Substitutions in an antibody Fv designed against the chaperone TorD

The starting design is an antibody Fv with no well-defined predicted position on its target, the cytoplasmic chaperone TorD of Enterobacteriaceae (the sequence used may be a single domain). All structures and effects described here come from computational prediction, and real binding may differ.

Target sequence: MTPEQLALSEAIETAGGQSELARKLTASSGKEVKQQQVWNWLNREKRPPIKQSQHIESVTGIPKERLRPDVFQKSTDPAA

Starting design: VH: QITLKESGPTLVKPTQTLTLTCTVSGFSLTDDAVHWIRQPPGKALEWLGVIYTDGSTLYNAAFMSRLTITKDNSKNQVVLTMNNMDPVDTATYYCARMDDDLDAFAYWGQGTLVTVSS VL: DIQMTQSPSSLSASVGDRVTITCKASQDIYDDLAWYQQKPGKAPKLLIYDATYRATGVPDRFSGSGYGTDFTFTISSLQPEDIATYFCQQNLPAPFTFGQGTKLEIK

Computed backbone of the complex, before any changes:
């Protein structure tokens, strides 16, 4: 697994599964997310969409900087 | 060809309940969510809420006490119900759909102006 | 809720001018911003999605830029048919919120 896949897998486990993450993301963003999309992110894309990373952090605590390090800058105060 | 069309009364009295119907074509309500958005004259658009493919809803907190969105998948209809209308609710009401690839409101109905007046 | 603040609220320009409109989000929305054109009595028309990409059929004189909180919409050479109100919309979380609009006129 890539580091991004590992971060997403942790987020899925924290949420209670792919379907539960999808439901929580839908509630957080207002944009519908289906379980199959979560599966595609993990297995096909191997990372979540940039747009969803804020919502994944909000509902799971997994930092968006771990989910999409290609886009989000590290904090000036690195998390422990 | 994807289309949405709003229909319903154009004039309601204060305290009355507004009911608007959005009739969709070119897609199934089992495949895509439908949103309601309004625009008071000369003002910014306001997002009201959404009904998802599974029938669950999310409402803007500013309206949720008075707002109900329902649908009938077989009739291709989404229904907005808003209770206790007030003159400040005078607006053009739109139903709209996001494009999944664009993640933006690419499809809008023509809108219907609802005037709330004695 | 995320507030979207547009500037200016109105703008007068000549045909052929470069027009620039800005939109500021009250918090980081990454590239989750759309620009719409609305003519009187008509529904909004999507012009720009994901801050920078033109929707299908949108002329290439329309462009968008920005990331995070500060966004710019540009018409490179104003045409007479571009008279409209333009507004941004954040699409990161519900409630989805819209800028108050910029009314564009030809002088």
């Amino acid at each position: 697994m890539t580091p991004e896949q590992l971060a997403l897998s942790e987020a899925i486990e924290t949420a209670g599964g792919q379907s539960e993450l999808a439901r929580k993301l839908t509630a957080s963003s207002g944009k519908e997310v289906k379980q199959q999309q979560v599966w595609n992110w993990l297995n096909r894309e191997k990372r979540p969409p940039i747009k969803q990373s804020q919502h994944i952090e909000s509902v799971t605590g997994i930092p968006k900087e771990r989910l999409r390090p290609d886009v989000f800058q590290k904090s000036t105060d690195p998390a422990a | 060809q994807i289309t949405l069309k709003e229909s319903g009364p154009t004039l309601v009295k204060p305290t009355q309940t507004l009911t608007l119907t959005c009739t969709v074509s070119g897609f199934s309500l089992t495949d895509d969510a439908v949103h309601w958005i309004r625009q008071p004259p000369g003002k910014a658009l306001e997002w009201l809420g959404v009904i998802y493919t599974d029938g669950s809803t999310l409402y803007n907190a500013a309206f949720m006490s008075r707002l109900t969105i329902t649908k009938d998948n077989s009739k291709n209809q989404v229904v907005l119900t808003m209770n206790n209308m007030d003159p400040v609710d005078t607006a053009t009401y739109y139903c709209a759909r996001m494009d999944d690839d664009l993640d933006a409101f690419a499809y809008w109905g023509q809108g219907t102006l609802v005037t709330v007046s004695s | 809720d995320i507030q979207m603040t547009q500037s200016p609220s109105s703008l007068s320009a000549s045909v052929g001018d470069r027009v620039t409109i800005t939109c500021k989000a009250s918090q980081d929305i990454y590239d989750d911003l759309a620009w719409y054109q609305q003519k009187p009595g008509k529904a909004p028309k999507l012009l720009i999605y994901d801050a920078t990409y033109r929707a299908t059929g949108v002329p290439d004189r329309f462009s968008g830029s920005g990331y995070g909180t500060d966004f710019t919409f540009t018409i490179s050479s104003l045409q007479p048919e571009d008279i409209a109100t333009y507004f941004c919309q954040q699409n990161l979380p519900a409630p989805f919120t819209f800028g108050q609009g910029t009314k564009l006129e030809i002088k």

Binder residues are marked HC (heavy chain) or LC (light chain) and are numbered sequentially along each chain. Each step is made on, and compared with, the best design so far, called the parent.

1. HC Ala33Met, in CDR-H1, is predicted to bind more weakly than the starting design. A methyl group gives way to a long, flexible hydrophobic side chain. Neither design has a reliable placement, so no particular contact accounts for the loss.

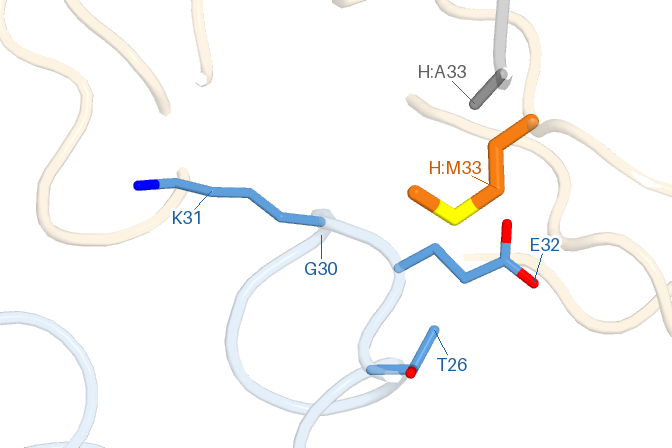
HC Ala33Met, with the old side chain in gray, the new one in orange, and target Thr26, Gly30, Lys31 and Glu32 in blue. These views use one predicted model apiece and draw its polar contacts as dashes; only those that persist from model to model count as bonds in the text.

2. With HC Thr53Ile, Asp54Leu and Leu58Val in CDR-H2 and LC Tyr30Asp in CDR-L1, the Fv is predicted to bind more weakly. CDR-H2 becomes more hydrophobic, while CDR-L1 trades an aromatic ring for a carboxylate. The binding mode stays unresolved, and the parent is kept.

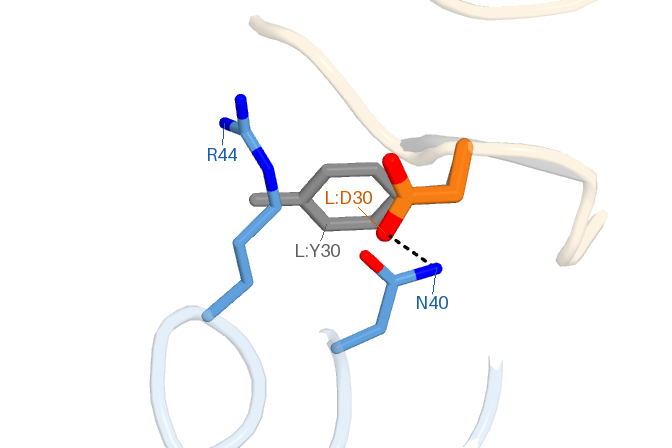
LC Tyr30Asp with target Asn40 and Arg44, the parent superposed on the variant's pose.

3. The CDR-L3 variant LC Phe96Leu is predicted to bind more weakly. Leucine preserves hydrophobic character but lacks the flat face of the ring. With no dependable pose before or after, the cause is uncertain.

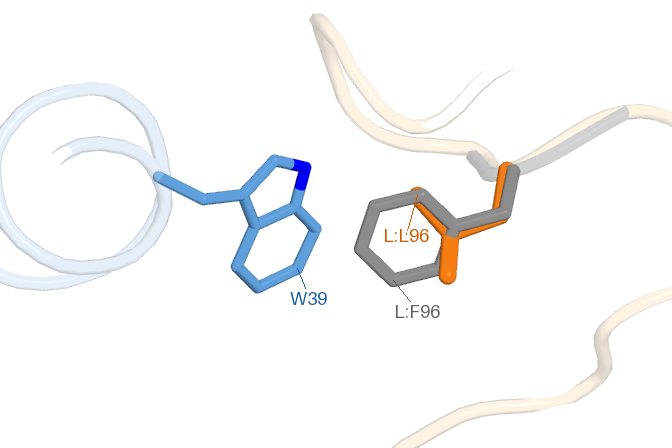
LC Phe96Leu with target Trp39, the parent superposed on the variant's pose.

4. HC Tyr52His gives a design that is predicted to bind more weakly. This CDR-H2 position receives a smaller, more polar ring, and the Fv still finds no definite site.

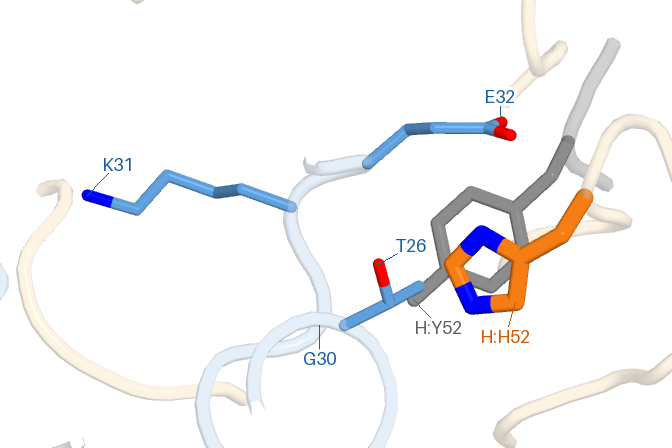
HC Tyr52His with target Thr26, Gly30, Lys31 and Glu32.

5. This step combines HC Thr53Arg and Asp103Glu with LC Tyr30Trp and Asp50Gln, and the result is predicted to bind more weakly. It adds positive charge to CDR-H2, lengthens an acid in CDR-H3, enlarges a ring in CDR-L1 and neutralizes an acid in CDR-L2. No contacts can be assigned with confidence, and the individual effects cannot be separated.

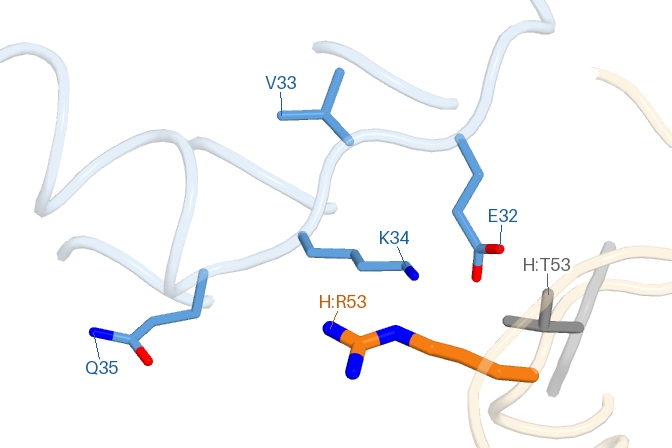
HC Thr53Arg with target Glu32, Val33, Lys34 and Gln35.

6. Carrying LC Phe96Ile, the Fv is predicted to bind more weakly. A β-branched aliphatic side chain thus falls short of phenylalanine, as leucine does. This hints that hydrophobicity alone is insufficient here, although the pose remains undetermined.

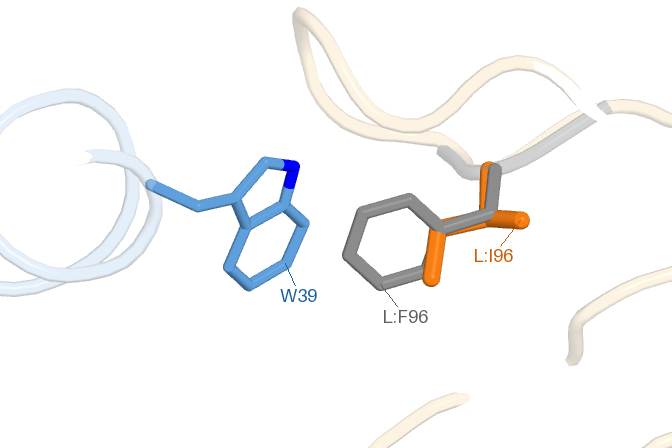
LC Phe96Ile with target Trp39, the parent overlaid on the variant's pose.

7. HC Leu58Phe together with LC Asp32Lys, Asp50Ile and Pro93Gly is predicted to bind more weakly. CDR-H2 gains a ring, CDR-L1 and CDR-L2 each lose an acid, and the CDR-L3 backbone becomes freer. The light chain is appreciably more positive, but without a trustworthy placement the loss cannot be traced to charge.

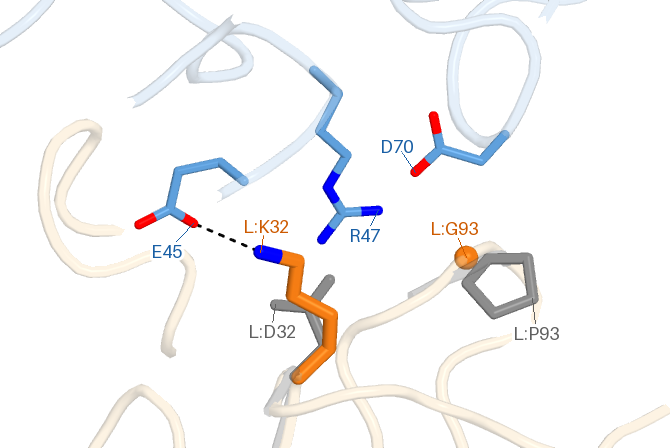
LC Asp32Lys and Pro93Gly with target Glu45, Arg47 and Asp70, the parent overlaid on the variant's pose.

8. After LC Phe96Glu, the design is predicted to bind more weakly. A carboxylate now occupies a CDR-L3 position that commonly lies near the junction of the two variable domains. The pose is again unsettled, but the leucine, isoleucine and glutamate results together suggest a preference for the aromatic ring.

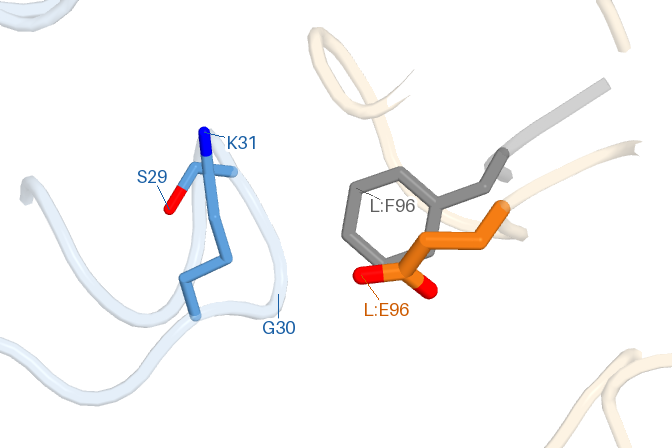
LC Phe96Glu with target Ser29, Gly30 and Lys31.

9. HC His35Arg, at the end of CDR-H1, is predicted to bind more weakly. This position is often partly buried in antibodies, so a long cationic side chain may be hard to accommodate. No reliable contacts are available to test that reading.

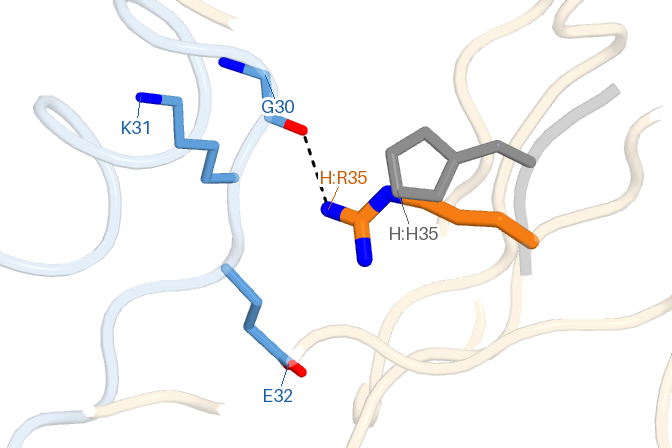
HC His35Arg with target Gly30, Lys31 and Glu32.

10. A variant bearing HC Asp31Glu and Tyr52Trp with LC Asn91Glu and Phe96Thr is predicted to bind more weakly. The heavy chain gains a longer acid and a bulkier ring, while CDR-L3 gains a charge and loses its phenylalanine. That last change may contribute, given the single substitutions at LC 96, but the Fv has no clear orientation.

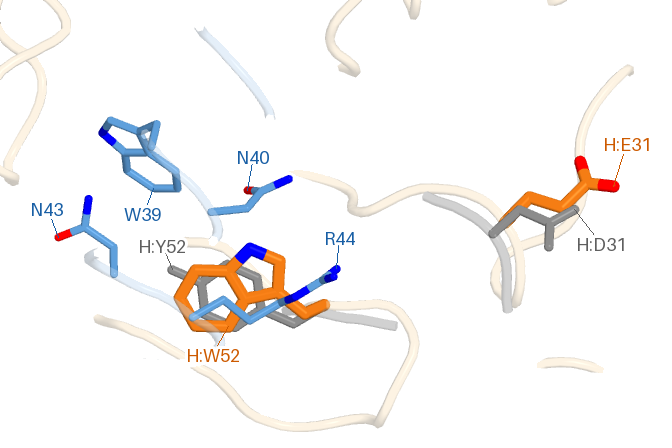
HC Tyr52Trp and Asp31Glu with target Trp39, Asn40, Asn43 and Arg44, the parent superposed on the variant's pose.

11. When HC Tyr52Val, Thr53Val, Asp54Glu and Asp103Pro are made together, the Fv is predicted to bind more weakly. CDR-H2 loses a ring and its neighboring hydroxyl and has an acid lengthened, while CDR-H3 exchanges a charge for a constrained backbone. The complex is too uncertain to show which change matters.

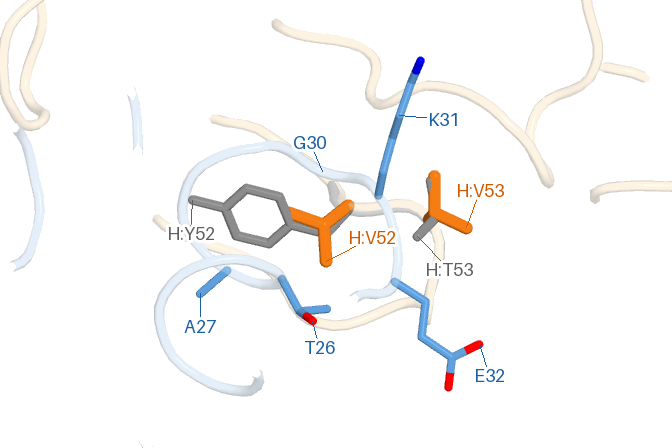
HC Tyr52Val and Thr53Val with target Thr26, Ala27, Gly30, Lys31 and Glu32, the parent overlaid on the variant's pose.

12. The combination of HC Tyr52Arg and Thr53Ser with LC Tyr30Asp and Leu92Gly is predicted to bind more weakly. Two tyrosines become charged residues and two other side chains shrink, reducing the nonpolar surface available for packing. No definite pose emerges, and the starting design remains the parent.

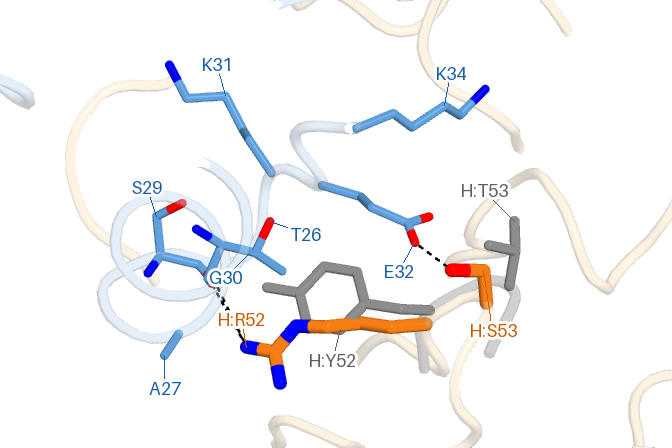
HC Tyr52Arg and Thr53Ser with target Thr26, Ala27, Ser29, Gly30, Lys31, Glu32 and Lys34.

13. With HC Tyr52Phe and LC Thr52Ser, Leu92Tyr and Pro93Gly, the Fv is predicted to bind far more tightly. Unlike its parent, it settles on a defined site. HC Phe52, a ring without the tyrosine hydroxyl, lies against target Thr26 near the end of a helix and against Gly30 and Glu32 in the following loop. LC Tyr92 rests on target His55, in another helix, and hydrogen-bonds to it through its own backbone. LC Gly93 only grazes target Ser28 and Ser29, and LC Ser52, in CDR-L2, makes no consistent contact. The two rings plausibly anchor separate parts of the site, with glycine letting CDR-L3 adjust, but no substitution can be credited alone. All four are carried forward in the new parent.

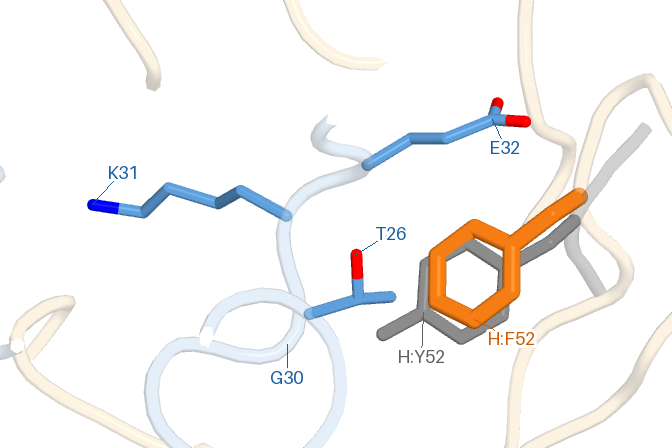
HC Tyr52Phe with target Thr26, Gly30, Lys31 and Glu32.

14. LC Asp32Asn, in CDR-L1, is predicted to bind more tightly. The aspartate lies against target Lys51 and forms a salt bridge with it, whereas the similarly sized, neutral asparagine forms a hydrogen bond. In the resulting design LC Asp31 and Asp50 both pair with that same lysine. A further carboxylate may therefore cost more in repulsion and desolvation than it returns, while an amide keeps a polar contact without crowding the charges. This variant becomes the parent.

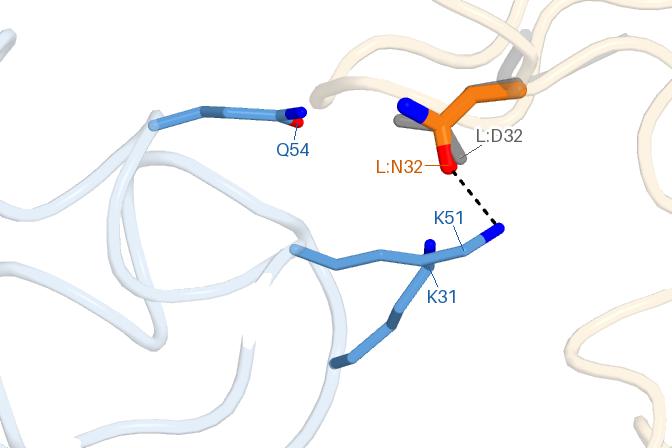
LC Asp32Asn with target Lys31, Lys51 and Gln54.

15. The LC Tyr30Ala variant is predicted to bind more weakly. The CDR-L1 tyrosine lies across target Gln54 and Lys64, both in helices, whereas alanine scarcely reaches Gln54. LC Phe96 also loses its packing against target Lys31. The tyrosine ring probably offers a broad surface to the methylene groups of these long side chains, and it may help hold the light chain in position. The parent is retained.

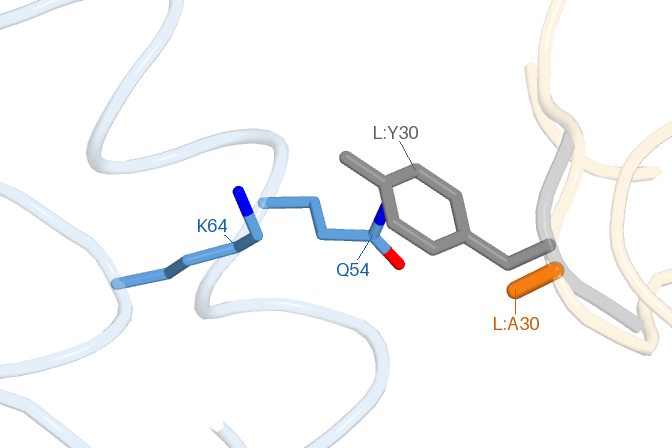
LC Tyr30Ala with target Gln54 and Lys64.

16. Combining HC Asp54Glu with LC Asn32Tyr, Asn91Leu and Gly93Lys yields a design that is predicted to bind far more weakly. HC Glu54, like the aspartate, leaves a negative charge near target Glu32. LC Leu91 keeps the main-chain hydrogen bond to target Lys31, and LC Lys93, like glycine, only brushes target Ser28, Ser29 and His55. In place of the asparagine's hydrogen bond to target Lys51, LC Tyr32 bonds to the Lys51 backbone and to Gln54 and packs against both residues. HC Asp103 gains a salt bridge to target Lys51. Against these gains, HC Leu58 loses contact with target Ala27, LC Tyr30 loses target Lys64, and the backbone hydrogen bond between LC Ala94 and target Ser28 disappears. The larger side chains may shift the Fv enough to spoil its wider fit, although none can be singled out. The parent is unchanged.

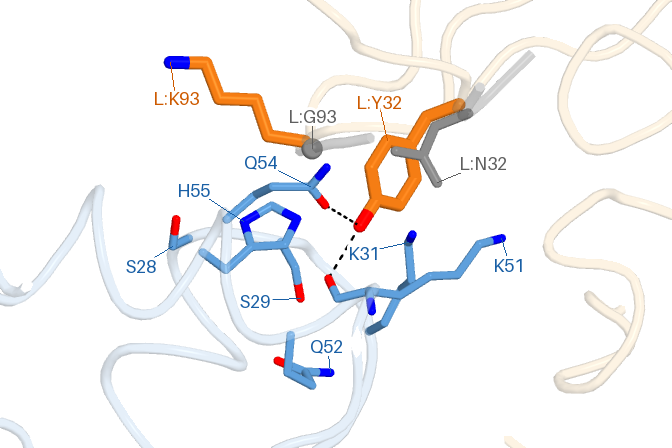
LC Asn32Tyr and Gly93Lys with target Ser28, Ser29, Lys31, Lys51, Gln52, Gln54 and His55.

17. HC Phe52Lys and Ala106Glu, made with LC Tyr30Asp and Tyr92Ala, give an Fv that is predicted to bind far more weakly, and the defined pose is lost. In the parent, HC Phe52 covers target Thr26 and Gly30 to Glu32, LC Tyr30 meets target Gln54 and Lys64, and LC Tyr92 meets target His55. HC Ala106, in CDR-H3, has no persistent contact. Removing three contacting rings at once is the likely cause, though their separate shares are unknown. These substitutions are not kept.

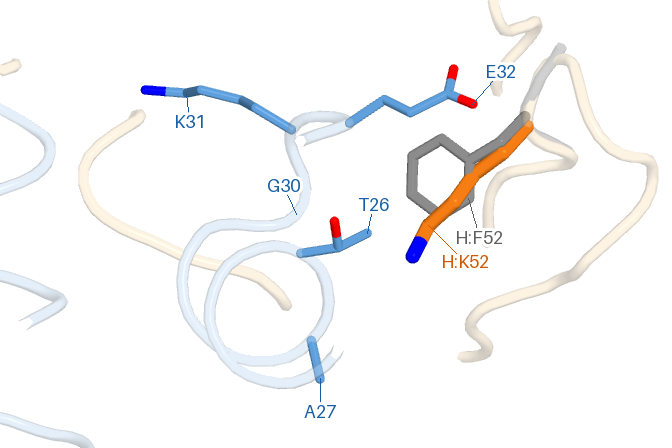
HC Phe52Lys with target Thr26, Ala27, Gly30, Lys31 and Glu32, the variant superposed on the parent's pose.

The best design overall comes from step 14 and carries HC Tyr52Phe with LC Asp32Asn, Thr52Ser, Leu92Tyr and Pro93Gly. It is predicted to bind far more tightly than the starting design, and its interface is modelled with moderate confidence.

Final design: VH: QITLKESGPTLVKPTQTLTLTCTVSGFSLTDDAVHWIRQPPGKALEWLGVIFTDGSTLYNAAFMSRLTITKDNSKNQVVLTMNNMDPVDTATYYCARMDDDLDAFAYWGQGTLVTVSS VL: DIQMTQSPSSLSASVGDRVTITCKASQDIYDNLAWYQQKPGKAPKLLIYDASYRATGVPDRFSGSGYGTDFTFTISSLQPEDIATYFCQQNYGAPFTFGQGTKLEIK

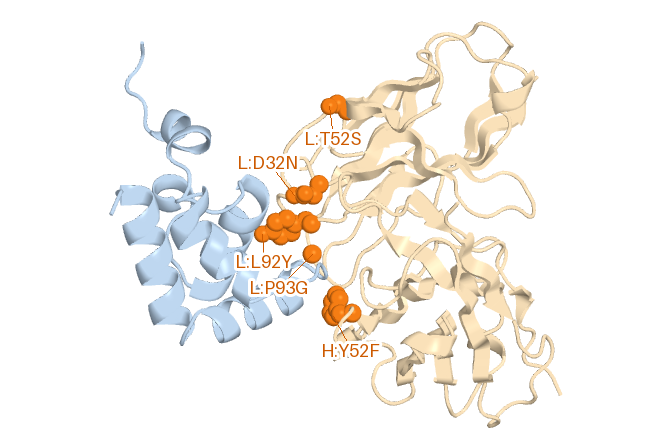
The whole final complex, with the target in pale blue, the binder in pale orange and the side chains that differ from the start as orange spheres.

The predictions favor a binder that sets aromatic side chains against the target's Thr26 to Glu32 segment and the helical surface around His55. Phenylalanine suits HC 52 and LC 96, both of which lie on target Gly30 and Lys31. Tyrosine suits LC 30, against target Gln54 and Lys64, and LC 92, against target His55. Single substitutions support the rings at LC 30 and LC 96, while the evidence for HC Phe52 and LC Tyr92 comes from combined changes. HC Leu58 and Met98 add nonpolar packing on target Ala27 and Lys31, respectively.

The favored polar contacts center on two target lysines. Lys31 pairs with HC Asp103, and Lys51 pairs with LC Asp31 and Asp50, with a neutral amide preferred over another acid at LC 32. HC Thr53 hydrogen-bonds to target Glu32, and the CDR-L3 backbone at LC 91, 92 and 94 bonds to target Lys31, His55 and Ser28, respectively. HC Asp54 remains near the like charge of target Glu32, and the value of neutralizing it alone is untested. The predictions disfavor removing the contacting rings, crowding acids around target Lys51, and enlarging several CDR-L1 and CDR-L3 side chains together, even where doing so creates new local contacts.